Designing a minibinder for a cystatin-like protein of Crotalus tigris

The starting binder covers a face of the target's beta sheet, the strand along its edge and a stretch near its N-terminus. The target is a cystatin-like protein from the tiger rattlesnake, Crotalus tigris, and the binder is a 78-residue miniprotein. All structures and outcomes here are computed, not measured.

Target sequence: MMHSQMPVRSLLCALLMLPLGMPQGLVELRLSDQGVQQAAAFAVQEYNDGRQDAPSFFKKLRVVYAQSPVNFPNVYHLTIALVQTACIKRPGTTMAYVKIQQCPLFPGQPQVNCYFKITSYHGDTMSLDVQMCLDSIDTNVQWTPEHRHL

Starting binder: QFRRVSVITFEKLRLILRRLFSAGDIEEIIELLRSNGGPYFYFIVRDDDDDDDDDEILAAVVIFFLAVLAAREREREQ

The binder's second strand pairs with the target's edge strand around Gln131 to Asp135, while its third helix lies across the sheet. Each trial swaps binder residues in the running best, initially the starting design, and is judged against it.

Trial 1. Is the variant with isoleucine in place of Leu33 and arginine in place of Phe64 worse at binding than the running best? Prediction: yes, worse. Leu33, in the second helix, only grazes the target's Leu134, but Phe64, in the third, rests on the target's Thr79, Asn113, Tyr115, Met132 and Leu134. The variant has no reliable pose. Burying a charge in that largely nonpolar patch is a plausible cause, though both swaps may contribute.

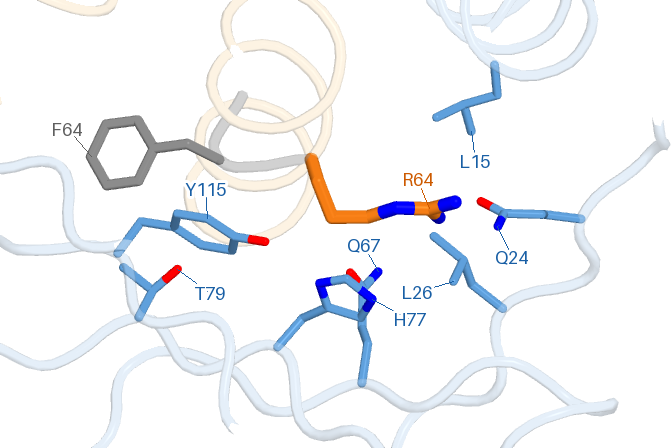
Arginine (orange) in place of Phe64 (gray), overlaid on the earlier pose near target residues (blue) including His77, Thr79 and Tyr115. These views use one predicted model apiece and draw its polar contacts as dashes; the text counts only contacts that most of the models share.

Trial 2. Does binding rise with isoleucine in place of Tyr42 and glutamate in place of Asp51? Prediction: yes, it rises. Strand position 42 keeps its backbone hydrogen bond to the target's Cys133 but gives up the ring's packing on Cys133, Asp135 and Trp143. Loop position 51 has no lasting contact either way. Isoleucine favors strands, but the contacts do not explain the gain. Both swaps are kept.

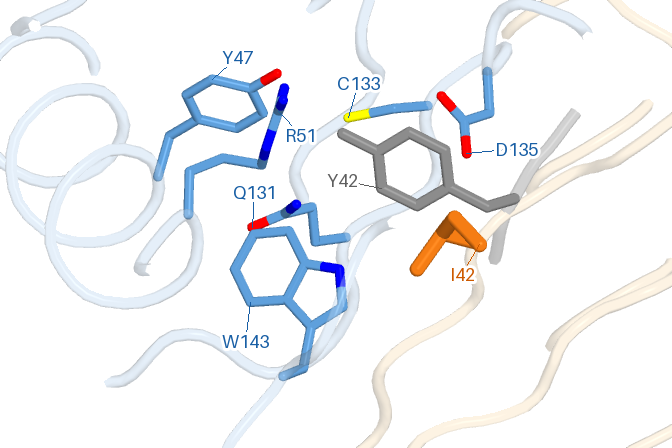
Isoleucine in place of Tyr42, near the target's Cys133, Asp135 and Trp143.

Trial 3. With proline in place of Glu56, tyrosine in place of Ile63 and lysine in place of Glu73, is binding stronger, weaker or unchanged? Prediction: much weaker. In the third helix, Glu56 and Glu73 form salt bridges with the target's Lys117 and Arg9, and Ile63 packs against its His77 and Tyr115. Afterwards, no dependable pose emerges. Lost charge pairing, a helix-disrupting proline and a bulkier ring could each be responsible.

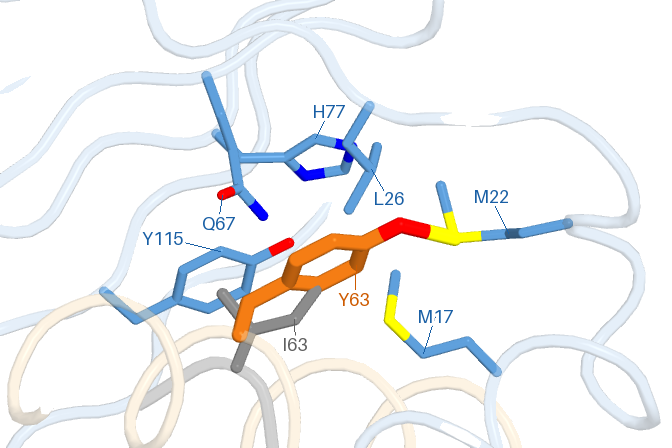
Tyrosine in place of Ile63, near the target's Leu26, His77 and Tyr115.

Trial 4. Should glutamine in place of Ala67 go into affinity maturation? Prediction: yes, it seems to boost binding. Like alanine, this third-helix glutamine touches the target's Tyr65 and Thr79. It adds hydrogen bonds to the target's Gln67 and Thr79, and to the backbone of His77 and Thr79. The longer arm apparently brings an amide to polar partners that alanine cannot satisfy. The swap joins the running best.

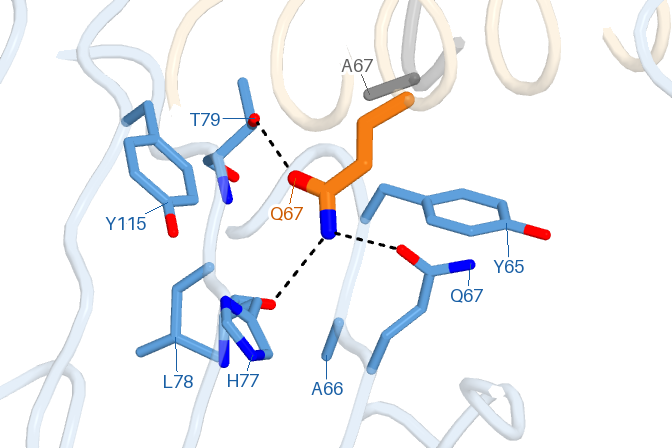
Glutamine in place of Ala67, with the target's Tyr65, Gln67, His77 and Thr79.

Trial 5. Does binding get better or worse with isoleucine in place of Leu33 and lysine in place of both Ile44 and Arg46? Prediction: worse, most likely. The binder shifts, and position 33 leaves the target's Leu134. Strand position 44 trades its pairing with the target's Gln131 for a hydrogen bond to the Gly50 backbone. Loop position 46 loses the target's Ser127 and Asp129, salt bridge included. The strand pairing seems to fray, with no single swap clearly to blame.

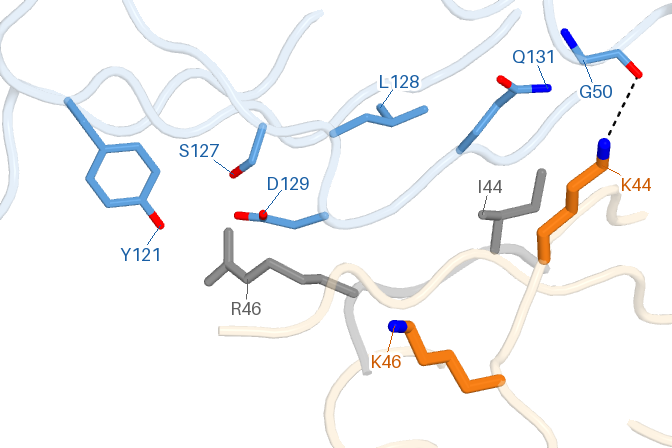
Lysine in place of Ile44 and Arg46, near the target's Gly50, Ser127, Asp129 and Gln131.

Trial 6. Does leucine in place of Val61 bind worse than the running best? Prediction: yes, worse. Either residue reaches from the third helix to the target's Met132, but with leucine the pose moves and the binder's Arg3 loses the target's Leu128. This spot may have little room for a longer side chain.

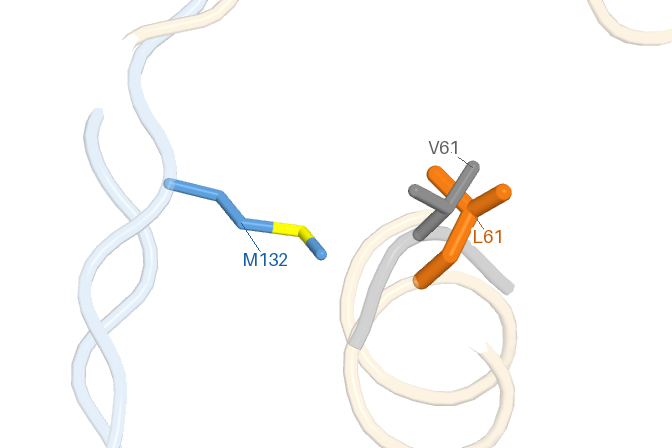
Leucine in place of Val61, beside the target's Met132.

Trial 7. Does binding rise with phenylalanine in place of Ile42 and glutamine in place of Ile44? Prediction: no, it falls. Position 42, here modelled against the target's Trp143, switches to a backbone bond with Met132. Position 44 leaves the target's Gln131 for Leu128, and the binder's Phe43 takes over the Gln131 backbone bond. This suggests that the paired strands slip out of register.

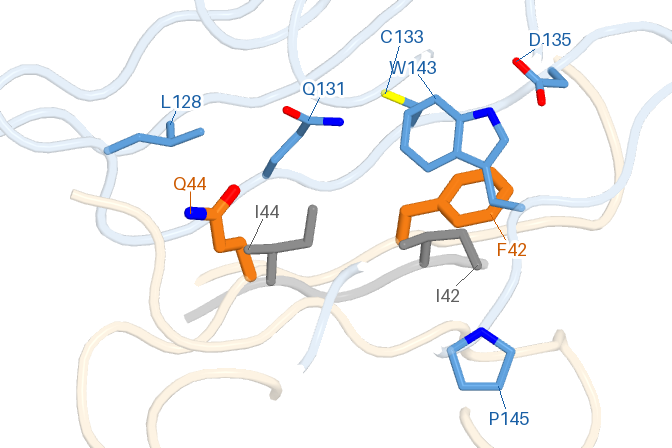
Phenylalanine in place of Ile42 and glutamine in place of Ile44, near the target's Leu128, Gln131 and Trp143.

Trial 8. Is binding stronger, weaker or unchanged with only isoleucine in place of Leu33? Prediction: weaker. Leucine now packs against the target's Leu134, which isoleucine merely brushes. The pose shifts, breaking contacts with the target's Leu11, Leu18 and Leu128. Isoleucine branches closer to the backbone, probably a poorer fit in this helix, and it may have contributed in trials 1 and 5.

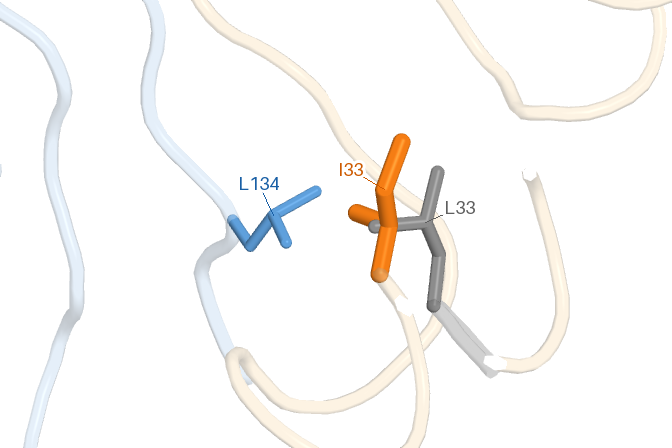
Isoleucine in place of Leu33 beside the target's Leu134, with the old binder overlaid on the new pose.

Trial 9. Should lysine in place of Ile44 and asparagine in place of Gln67 go into affinity maturation? Prediction: no, they seem to undermine binding. The pose shifts, but Lys44 keeps the pairing with the target's Gln131. Asn67 still bonds to the target's Gln67 and Thr79, yet misses the backbone of His77 and Thr79. Being one carbon shorter, it may not reach.

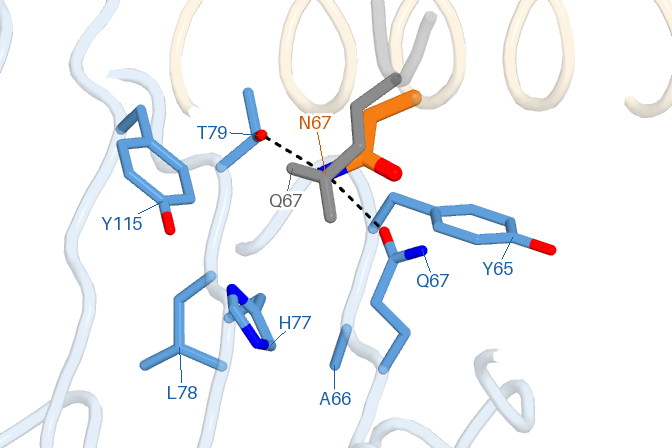
Asparagine in place of Gln67, with the target's Gln67, His77 and Thr79.

Trial 10. Does binding get better or worse with lysine in place of Leu20 and leucine in place of Glu27? Prediction: worse, most likely. First-helix position 20 moves from the target's Leu18 to its Leu20, while position 27 makes no stable contact either way. The shifted binder gains the target's Leu16 and Met22 but loses Leu11, Leu15 and the Lys117 salt bridge. A charge may suit this greasy stretch poorly.

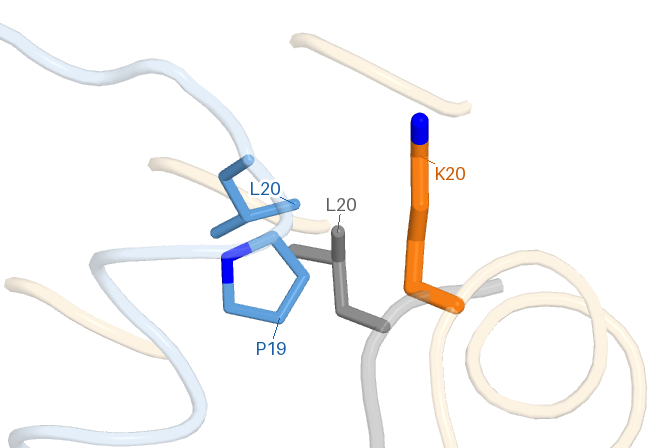
Lysine in place of Leu20 near the target's Pro19 and Leu20, with the old binder overlaid on the new pose.

Trial 11. Is binding worse with glutamine in place of Phe21, arginine in place of Glu28 and tyrosine in place of Phe41? Prediction: yes, far worse. Loop position 21 lets go of the target's Leu11, and helix position 28 of its Ser4. In the altered pose, strand position 41 keeps the target's Leu134 but loses Met132. Reduced nonpolar packing is a likely factor, though the swaps cannot be separated.

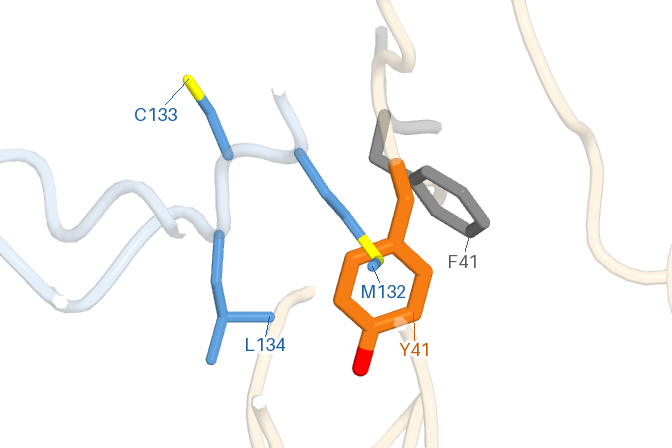
Tyrosine in place of Phe41, beside the target's Met132, Cys133 and Leu134.

Trial 12. Does binding rise with lysine in place of Ile44 and tyrosine in place of Ile57? Prediction: no, it falls. Position 44 holds the target's Gln131 as before, and third-helix position 57 loses only a faint touch on its Met132. Such small changes leave the decline unexplained.

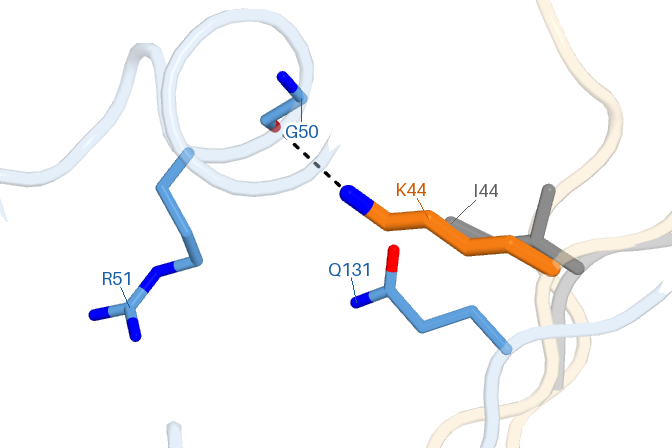
Lysine in place of Ile44, near the target's Gly50, Arg51 and Gln131.

Trial 13. With serine in place of Asp25 and aspartate in place of Glu28, is binding stronger, weaker or unchanged? Prediction: much weaker. In the second helix, Asp25 skims the target's Met6 and Glu28 rests on its Ser4. The variant cannot be placed with confidence. Those light contacts hardly account for so large a drop, and the binder's own helix may be affected.

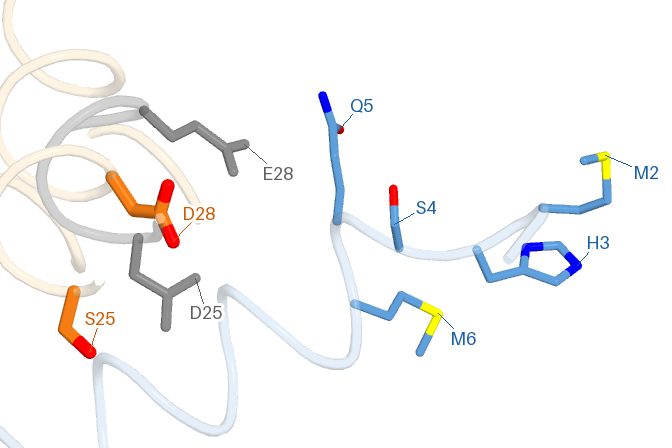
Serine in place of Asp25 and aspartate in place of Glu28, near the target's Ser4, Gln5 and Met6.

Trial 14. Should phenylalanine in place of Val7 and glycine in place of Ala59 go into affinity maturation? Prediction: no, they seem to undermine binding severely. Neither residue at first-strand position 7 holds the target. Glycine gives up alanine's contact with the target's Met22, and the displaced binder also loses Leu12, Leu15 and Leu18. Glycine may loosen the third helix, or the new ring may disturb the fold.

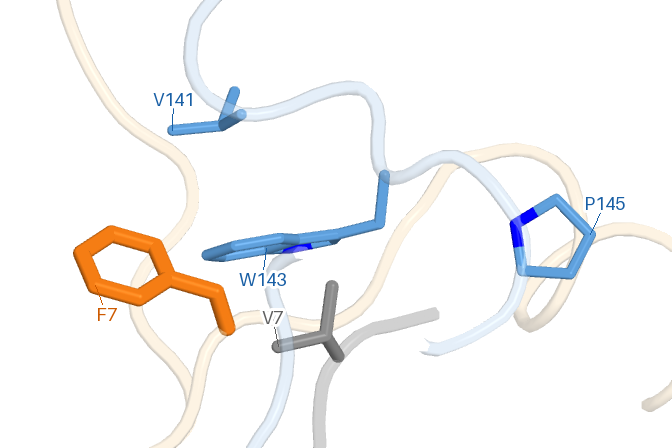
Phenylalanine in place of Val7, near the target's Val141, Trp143 and Pro145.

Trial 15. Does binding get better or worse with tyrosine in place of Phe21 and glutamine in place of Glu75? Prediction: worse, most likely. Position 21 leaves the target's Leu11 for Leu15, Leu16 and Pro19, hydrogen bonding to the Leu15 backbone. Third-helix position 75 loses a marginal contact with the target's Arg62. The accompanying shift costs packing elsewhere, on the target's Leu15, Leu18 and Leu128, which may outweigh the gains.

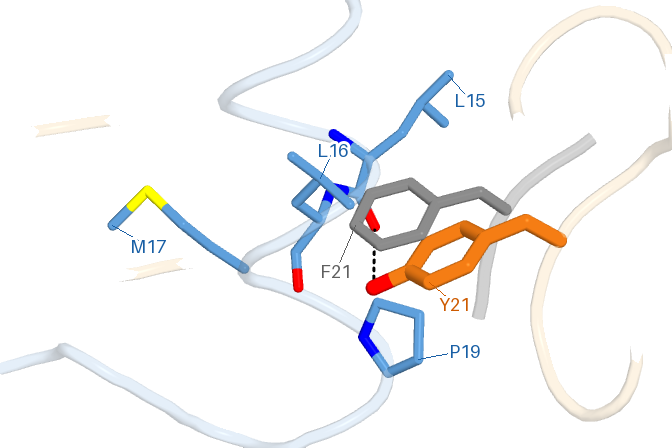
Tyrosine in place of Phe21 near the target's Leu15, Leu16 and Pro19, with the old binder overlaid on the new pose.

Trial 16. Is binding worse with lysine in place of Ile44 and tyrosine in place of Phe65? Prediction: no, it is better. Position 44 keeps the target's Gln131, and third-helix position 65 keeps its Leu11. Elsewhere, the binder's Leu20 exchanges the target's Leu18 for Ala14 and Met17, Asn36 gains a hydrogen bond to the target's Asn113, and Phe64 loses the target's Cys114. Lys44 also appears in trials 5, 9 and 12, so tyrosine is a tempting explanation, but neither swap is tested alone. Both are carried forward.

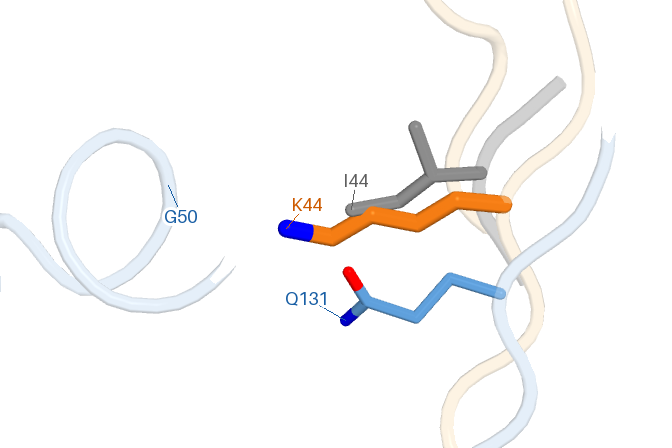
Lysine in place of Ile44, near the target's Gly50 and Gln131.

Trial 17. Does binding rise with valine in place of Phe41, lysine in place of Arg46 and isoleucine in place of Ala70? Prediction: yes, it rises. Val41 still covers the target's Met132 and Leu134, Lys46 keeps Asp129 but drops Ser127, and third-helix Ile70 stays on the target's Tyr65. As the pose adjusts, the binder gains the target's Ser136, Asp138 and Leu12 while losing Leu11, Ala14 and Met17. Strand-favoring valine or isoleucine's larger surface may help, but the credit cannot be divided. All three swaps are kept.

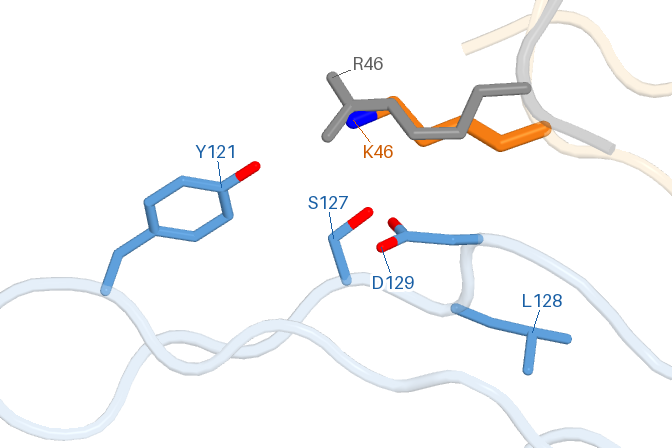
Lysine in place of Arg46, near the target's Ser127, Leu128 and Asp129.

The overall best is the design from trial 17, which also carries the swaps from trials 2, 4 and 16. It is predicted to bind far better than the start, with a confidently modelled interface.

Final binder: QFRRVSVITFEKLRLILRRLFSAGDIEEIIELLRSNGGPYVIFKVKDDDDEDDDDEILAAVVIFYLQVLIAREREREQ

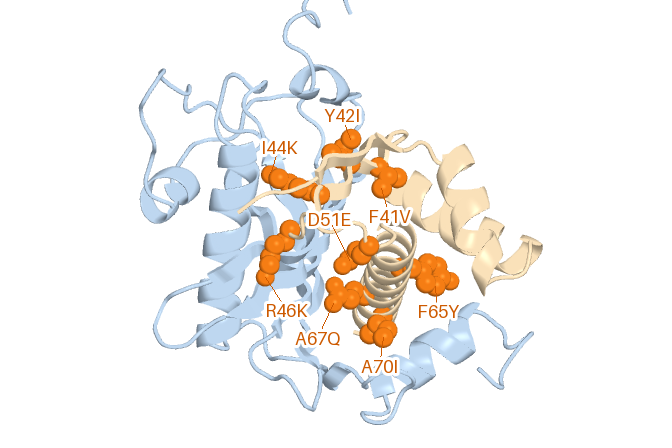
The final complex, with the target pale blue, the binder pale orange and side chains that differ from the start as orange spheres.

What does this target want? The predictions favor a strand held in register, with binder positions 40, 42, 44 and 46 bonded through the backbone to the target's Asp135, Cys133, Gln131 and Asp129. Beside it, they favor nonpolar cover for the target's Val130, Met132 and Leu134, supplied by Leu33, Val41, Phe43, Val61 and Phe64. On the sheet, the binder's Ile63 and Phe64 pack around the target's Tyr115, and Ile70 rests on the target's Tyr65. The binder's Val62, Tyr65 and Leu66 meet the target's helix around Leu12. The clearest single gain is glutamine at binder position 67, whose amide reaches the backbone of the target's His77 and Thr79.

The predictions argue against isoleucine at binder position 33 and leucine at 61, each tested alone. With less certainty, since these come in combinations, they also disfavor charges at 20 or 64, a shorter amide at 67, polar replacements for Phe21, shortening Asp25 and Glu28, and proline or glycine in the third helix.